# Substitutions in a minibinder against a Caldivirga MJ1316 domain protein

The surface covered by the binder was largely helical and had two neighboring regions. One, at the target's N-terminus, was rich in phenylalanine, methionine and aliphatic side chains. The other mixed arginines, an aspartate and an asparagine with an exposed tryptophan. Both belonged to the MJ1316 RNA cyclic group end recognition domain-containing protein from Caldivirga.

Target sequence: MFFKFMRILRVVGRNRLRDIFNRIIWTNVRNEYEVVILSRGEPGDVKVLPLEGLVKASKDGIVIGINGVESFIPYHRILLVRRSNGAVVYRKGMKFNS

Starting binder, 91 residues: PSLMEIAWAPLVEAMAEHLGKSPAEVDAELRRIALQPGGKDKAMKVVMKIFEEMVKKHESGYSEDEIASAYTSTYDVAENWLKKVEREAAQ

Computed backbone of the complex, before any changes:
Amino acid sequence: MFFKFMRILRVVGRNRLRDIFNRIIWTNVRNEYEVVILSRGEPGDVKVLPLEGLVKASKDGIVIGINGVESFIPYHRILLVRRSNGAVVYRKGMKFNS
Amino acid sequence: PSLMEIAWAPLVEAMAEHLGKSPAEVDAELRRIALQPGGKDKAMKVVMKIFEEMVKKHESGYSEDEIASAYTSTYDVAENWLKKVEREAAQ
């Protein structure tokens, strides 16, 4: 039955960032990841956010609690998702050439 | 019916096989949990925990991307069903 269910799911639309965040949420590994977002006024116009406050991966972006305040970050502002050890799991606009 | 509505029965069948229970037992228990105060979140956690167990048991028959997509889709299937349960209880 599991393989039948998985085949049915293949017809559902896909969003790679949403998929990455949902796996992080539901495998309970938020503390192992961080996200780099576009943020004008910060050094290099980016900001690094730990995902420990990640609440939800919605259709158009994530909801993340930062210092007790929930913020919505659209996927188009997300440049990079990586493990805290530096291993990259998503980079905006990237297709691996190797 | 939407693709999300169609996918609930196969999901329940897979969970039932994994748990050694009938699909009717699994559906009834999840519905009972969902109708408790705060039960929608609790029922979702139960579904996603069982799904994680099934993924681990069926191992590397799937790519990382397929597994990640499946977590999203399973969440959406369960959320659609839980919203339906909530609406029916409010009638």
């Amino acid at each position: 039955m599991f393989f039948k269910f998985m085949r049915i799911l293949r017809v559902v639309g896909r969003n790679r960032l949403r998929d990455i965040f949902n796996r992080i949420i539901w495998t309970n590994v938020r503390n192992e990841y961080e996200v780099v977002i576009l943020s004008r006024g910060e050094p290099g116009d980016v900001k690094v956010l730990p995902l420990e406050g990640l609440v939800k991966a919605s259709k158009d972006g994530i909801v993340i609690g930062i210092n007790g305040v929930e913020s919505f970050i659209p996927y188009h502002r997300i440049l990079l998702v990586r493990r805290s050890n530096g291993a990259v799991v998503y980079r905006k606009g990237m297709k691996f050439n190797s | 019916p939407s693709l999300m509505e169609i996918a609930w029965a196969p999901l329940v069948e897979a969970m039932a096989e994994h748990l050694g229970k009938s699909p009717a037992e699994v559906d009834a228990e999840l519905r009972r949990i969902a109708l408790q105060p705060g039960g929608k979140d609790k029922a979702m956690k139960v579904v996603m925990k069982i799904f994680e167990e099934m993924v681990k048991k069926h191992e590397s028959g799937y790519s990382e991307d397929e597994i990640a997509s499946a977590y999203t889709s399973t969440y959406d299937v369960a959320e659609n069903w839980l919203k339906k349960v909530e609406r029916e209880a409010a009638q």

Every binding outcome came from evaluating a predicted interface, so structures and results alike were computed, not measured.

In the starting model, binder helix 1 lay along target M1, F5, I8, V11 and V12. Helix 3 reached target F2 at one end and W26 at the other, and the following loop set binder Y62 against target F2, F3 and M6. Helix 4 supplied polar contacts to target R18, D19, N22 and R23. Each step made substitutions in the binder, starting from the best design so far.

## Step 1: Y62→P and S69→A

Together, Y62→P and S69→A left predicted binding about the same. In the loop, proline kept the tyrosine's contacts with target F3 and M6 but did not reach F2. On helix 4, serine had only grazed target R14 and D19, whereas alanine rested against R14. The starting design was retained.

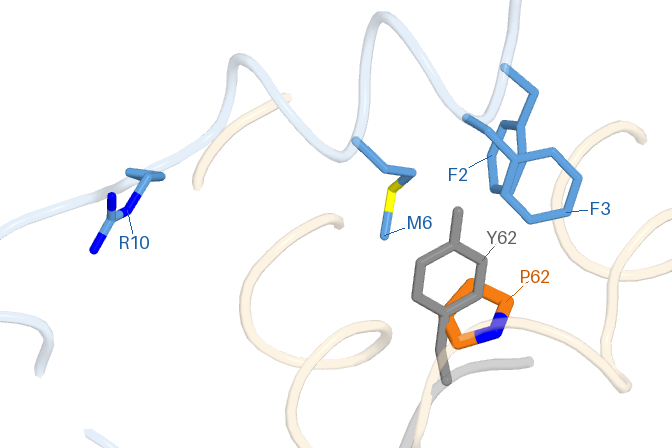
Binder Y62→P, with the old side chain in gray, the new one in orange, and target F2, F3, M6 and R10 in blue. These views use one predicted model apiece and draw its polar contacts as dashes; the text follows the consensus of the predictions, so the two can differ.

## Step 2: M48→Q and D76→G

The pair M48→Q and D76→G was predicted to impair binding. Binder M48, on helix 3, had lain against target W26, and D76, on helix 4, had formed a salt bridge with target R18. The variant could not be placed reliably and was dropped. Either a polar amide beside the indole or the loss of the carboxylate could have been responsible, and glycine also tends to destabilize helices.

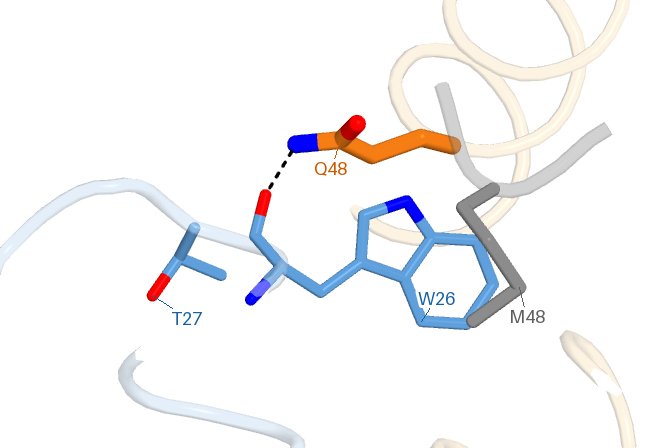
Binder M48→Q beside target W26 and T27.

## Step 3: H58→V and D65→W

The calculation was essentially indifferent to H58→V with D65→W. Valine on helix 3 touched target F3 as well as F2, the histidine's partner. Tryptophan on helix 4 leaned on target R16, which aspartate had only brushed, and binder E59 gained a salt bridge to target R23. The added contacts brought no net advantage, and neither substitution was kept.

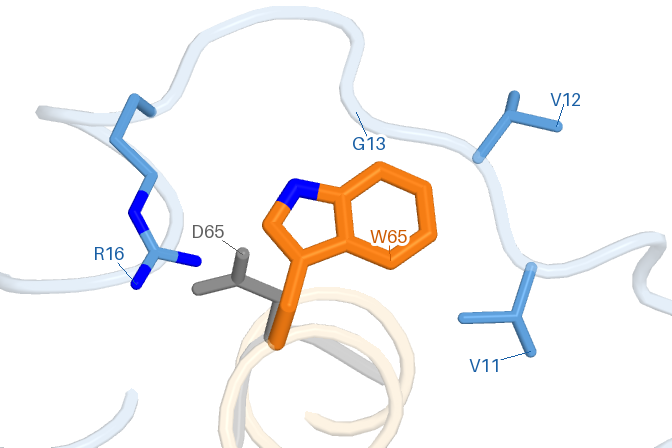
Binder D65→W with target V11, V12, G13 and R16.

## Step 4: M54→V and H58→Y

M54→V and H58→Y, both on helix 3, were predicted to improve binding. Valine preserved the methionine's contact with target F2, while tyrosine met both F2 and F3. Elsewhere, binder L3 gained target I8, while binder E17 and F51 drew away from target M1 and M6, respectively. A larger aromatic ring plausibly suited the two phenylalanines, but neither substitution was tested alone. Both were carried forward.

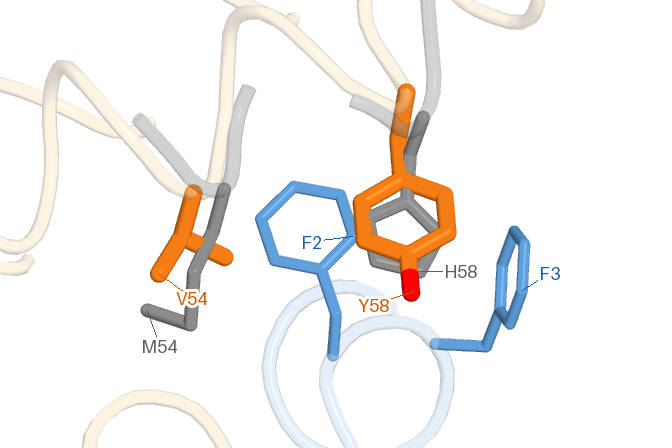
Binder H58→Y and M54→V next to target F2 and F3.

## Step 5: E13→V and M48→W

Combining E13→V with M48→W was strongly disfavored by the calculation. On helix 1, valine touched target M1 as glutamate had. Tryptophan kept the methionine's contact with target W26 and added N22, but binder L3 and P10 lost target I8, and binder I67 lost target R23. The bulky indole may have shifted the binder at a cost that new contacts could not repay. The pair was discarded.

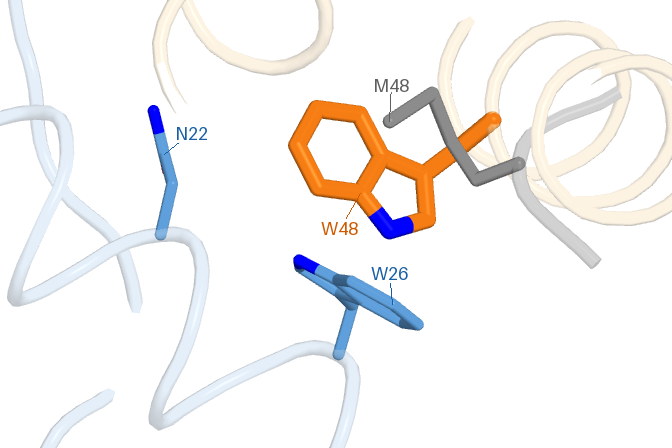
Binder M48→W alongside target N22 and W26.

## Step 6: Y58→R and T74→Y

Y58→R with T74→Y was predicted to diminish binding sharply. Binder Y58 had covered target F2 and F3, while T74 on helix 4 had scarcely reached target F5. No dependable arrangement emerged for the variant, which was set aside. A charge beside the phenylalanines and a large ring in a threonine's space were both possible causes.

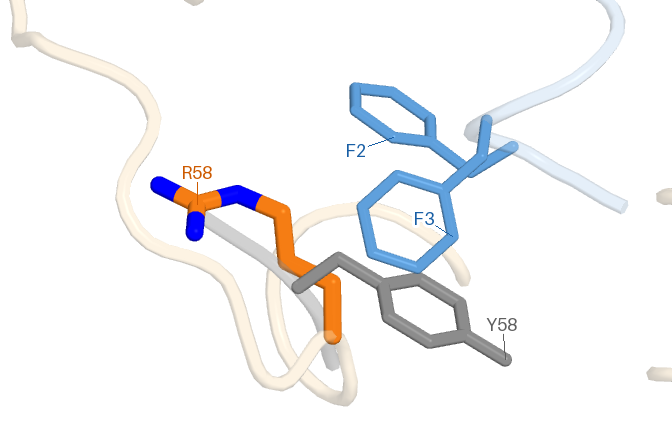
Binder Y58→R near target F2 and F3.

## Step 7: Y62→I and T72→Y

The calculation heavily disfavored Y62→I with T72→Y. Binder Y62 had spanned target F2, F3 and M6. T72, on helix 4, had sat against target R18 and N22 and hydrogen-bonded to D19 and N22. The variant's placement was uncertain, but tyrosine carries its hydroxyl much farther from the backbone and probably could not reproduce those bonds. Losing the loop's aromatic ring may also have mattered. Neither change was adopted.

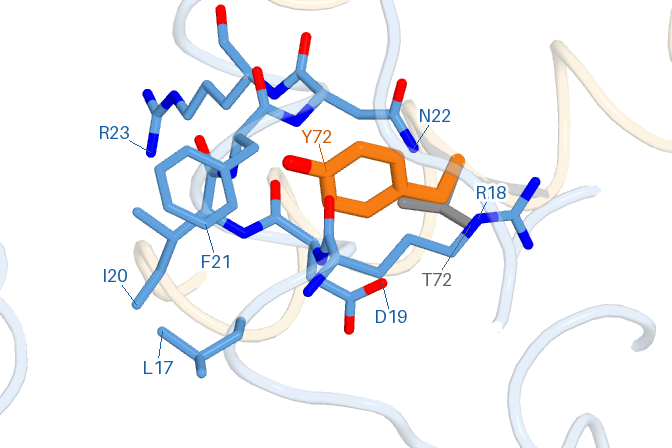
Binder T72→Y, superimposed on the earlier design's pose, with target residues L17 through R23.

## Step 8: E13→V and A68→N

E13→V paired with A68→N was predicted to boost binding. Valine again maintained the contact with target M1. On helix 4, asparagine stayed against target D19 and R23, as alanine had, and added a hydrogen bond to R23. Binder D65 also gained a salt bridge to target R16, and binder P10 reached target M1.

A small amide seemed well matched to this charged patch, although its effect was not isolated. E13→V had now appeared in opposite outcomes, which pointed to M48→W as the likelier problem in step 5. This variant became the best design so far.

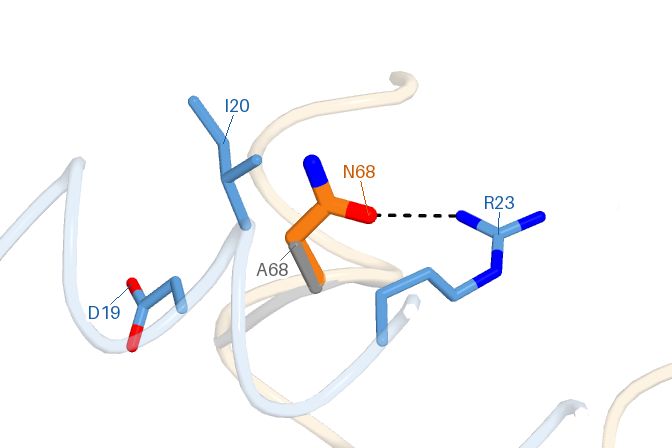
Binder A68→N with target D19, I20 and R23.

## Step 9: A7→S, M44→Q and D76→N

A7→S, M44→Q and D76→N together were predicted to impair binding severely. Binder A7 on helix 1 had rested on target F5, which serine only skimmed. Glutamine on helix 3 lost the methionine's hold on target W26, and asparagine lost the aspartate's salt bridge to target R18. Each change weakened an existing interaction, so the blame could not be divided. All were rejected.

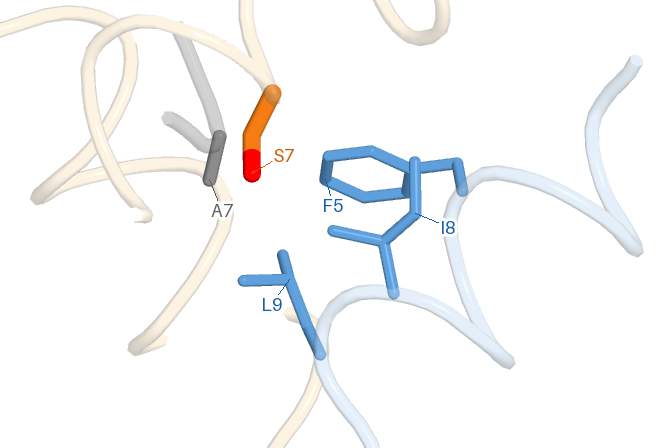
Binder A7→S beside target F5, I8 and L9.

## Step 10: M44→E and V54→L

Predicted binding diminished greatly with M44→E and V54→L. Glutamate made no lasting contact where methionine had met target W26. Leucine still touched target F2, though neighboring binder V55 no longer did. As in step 9, a polar residue at binder position 44 accompanied a large loss, suggesting that the indole needed a nonpolar partner there. The best design so far was unchanged.

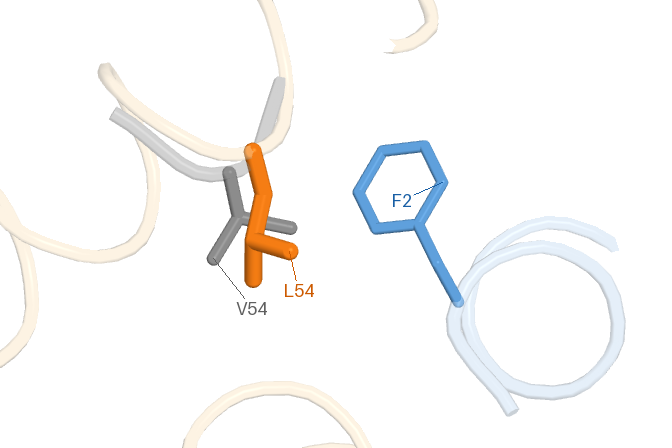
Binder V54→L next to target F2.

## Step 11: M4→R, F51→M and Y71→F

M4→R, F51→M and Y71→F made little difference to predicted binding. Arginine on helix 1 gave up a marginal contact with target V12. Methionine on helix 3 met target F2 and F5 just as phenylalanine had. On helix 4, F71 retained the tyrosine's contacts with target N22, R23, W26 and T27, implying that the ring mattered more than the hydroxyl. The set was not carried forward.

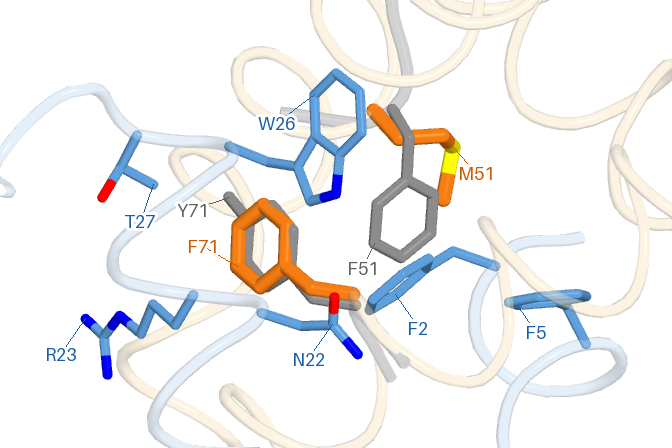
Binder Y71→F and F51→M with target F2, F5, N22, R23, W26 and T27.

## Step 12: M48→L and Y62→W

M48→L with Y62→W was strongly disfavored by the calculation. Binder M48 had contacted target W26, and Y62 had contacted target F2, F3 and M6, but the variant gave no trustworthy model for comparison. Both replacements were hydrophobic, so shape was the likelier difficulty, whether leucine's branching or tryptophan's bulk. Both were dropped.

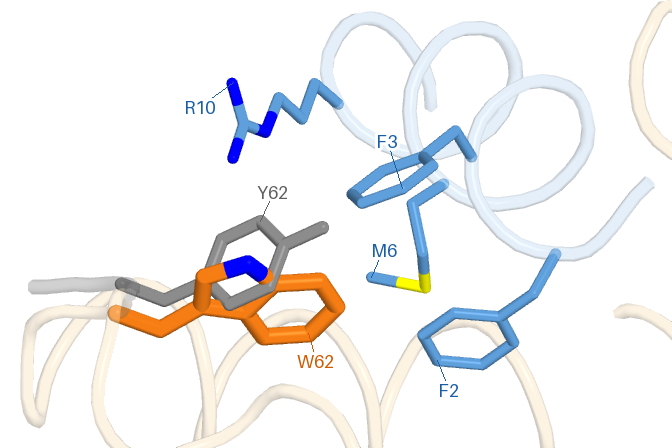
Binder Y62→W among target F2, F3, M6 and R10.

## Step 13: E5→D and E52→S

With E5→D and E52→S, predicted binding held roughly steady. Position 5 on binder helix 1 had no persistent target partner with either acid. On helix 3, serine exchanged the glutamate's contact with target T27 for a faint one with W26. Both positions appeared peripheral, and the glutamates stayed.

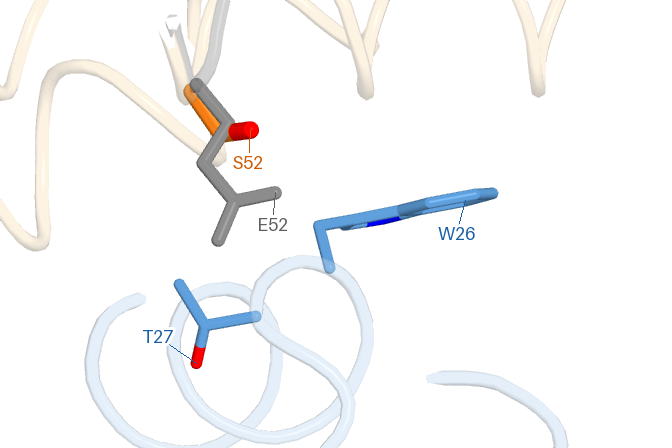
Binder E52→S near target W26 and T27.

## Step 14: E17→A and N68→I

E17→A and N68→I were predicted to impair binding by a wide margin. Binder E17 on helix 1 had only brushed target M1, whereas N68 had lain against target D19 and hydrogen-bonded to R23. The variant could not be positioned with confidence and was discarded. A branched, nonpolar side chain between two charged residues seemed the more probable cause.

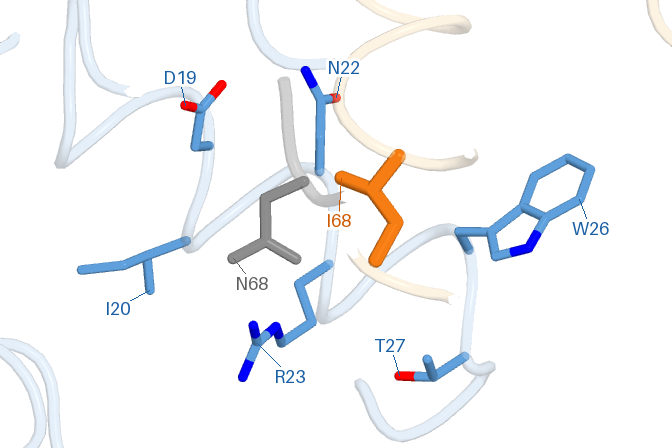
Binder N68→I with target D19, I20, N22, R23, W26 and T27.

## Step 15: V54→M and Y58→H

V54→M and Y58→H, which reversed step 4, were neither favored nor disfavored by the calculation. Methionine kept target F2, and histidine now reached both F2 and F3, like the tyrosine. The earlier advantage therefore seemed to depend on the rest of the sequence. V54 and Y58 remained in the binder.

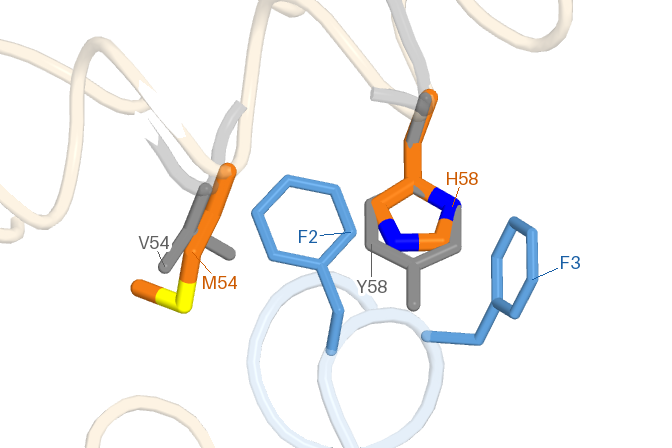
Binder Y58→H and V54→M beside target F2 and F3.

## Step 16: E52→N, A70→G and S73→A

The combination of E52→N, A70→G and S73→A was favored by the calculation. Asparagine loosened the contact with target T27. On helix 4, glycine loosened that with target M6, while alanine stayed against target L9 as serine had. Binder F51 also lost close contact with target F5, as did binder I67 with target R23, and binder N68 kept only its hydrogen bond to that arginine.

These contacts did not explain the gain, although alanine may have been a better neighbor for leucine and a better helix former than serine. All three substitutions were carried forward.

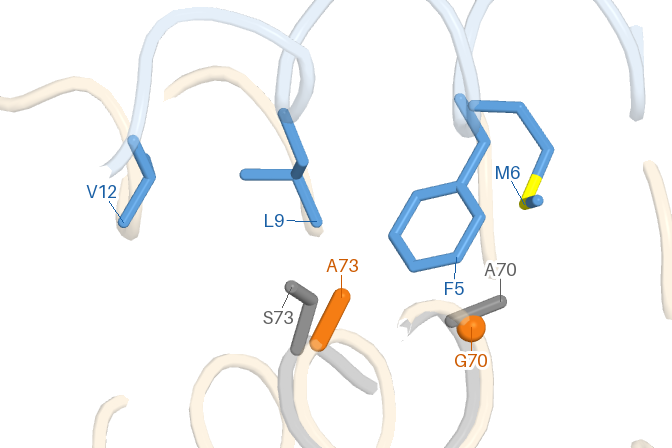
Binder S73→A and A70→G with target F5, M6, L9 and V12.

## Step 17: E17→M and I67→V

E17→M with I67→V had no appreciable effect on predicted binding. Before and after, binder position 17 only grazed target M1, and position 67 on helix 4 only grazed target R23. A salt bridge from binder E59 to target R23 appeared, again without net benefit. The pair was not kept.

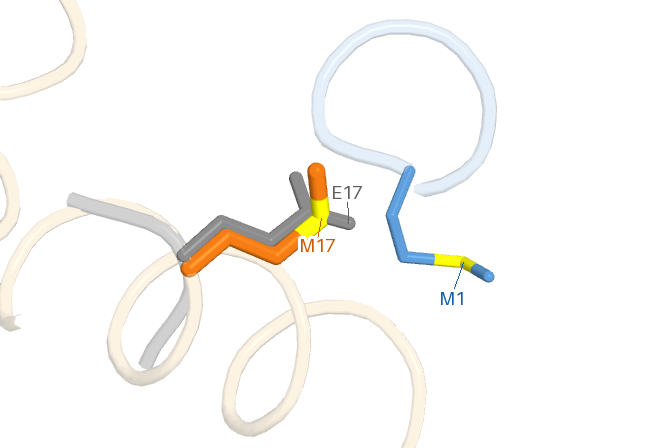
Binder E17→M next to target M1.

## The final design

The best design overall came from step 16. It carried E13→V, E52→N, M54→V, H58→Y, A68→N, A70→G and S73→A, which together were predicted to improve binding greatly over the start, with a confidently modelled interface.

Final sequence: PSLMEIAWAPLVVAMAEHLGKSPAEVDAELRRIALQPGGKDKAMKVVMKIFNEVVKKYESGYSEDEINSGYTATYDVAENWLKKVEREAAQ

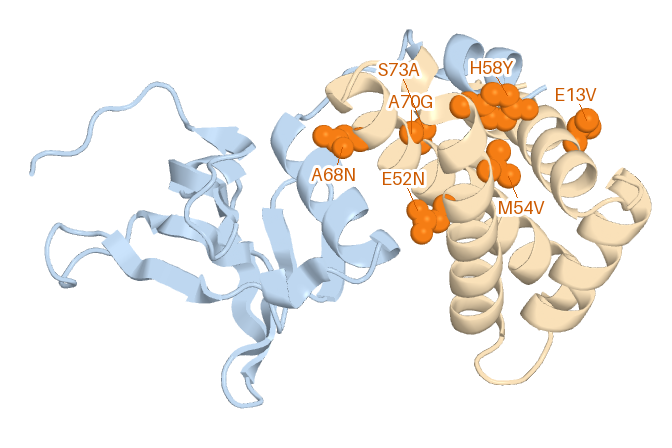
The whole final complex, with the target in pale blue, the binder in pale orange, and side chains that differ from the start as orange spheres.

## What this target wants from a binder

Because substitutions always came in groups, preferences at single positions remained inferences. Over the target's N-terminal region, the predictions favored a largely nonpolar cover. Binder A7, P10, L11, V13 and A14 lined target M1 through L9, binder F51, V54, V55, Y58 and Y62 surrounded target F2, and binder A73 and V77 met target L9. Around target W26, they favored flexible methionines at binder positions 44 and 48, alongside aromatic rings at 71 and 75.

At the charged patch, the favored design offered matched polar groups. Binder N68 hydrogen-bonded to target R23, and binder T72 to target D19 and N22. Binder E64, D65 and D76 paired with target R23, R16 and R18, respectively.

The predictions argued against variants that made binder position 44 polar, replaced M48, removed the charge at 76, or put arginine at 58, isoleucine at 68 or tyrosine at 72 or 74. Position 62 called for caution, since proline was tolerated but isoleucine and tryptophan each accompanied a large loss. Extra contacts alone did not reliably improve predicted binding, and the calculation appeared to favor side chains that matched the local surface in both size and polarity.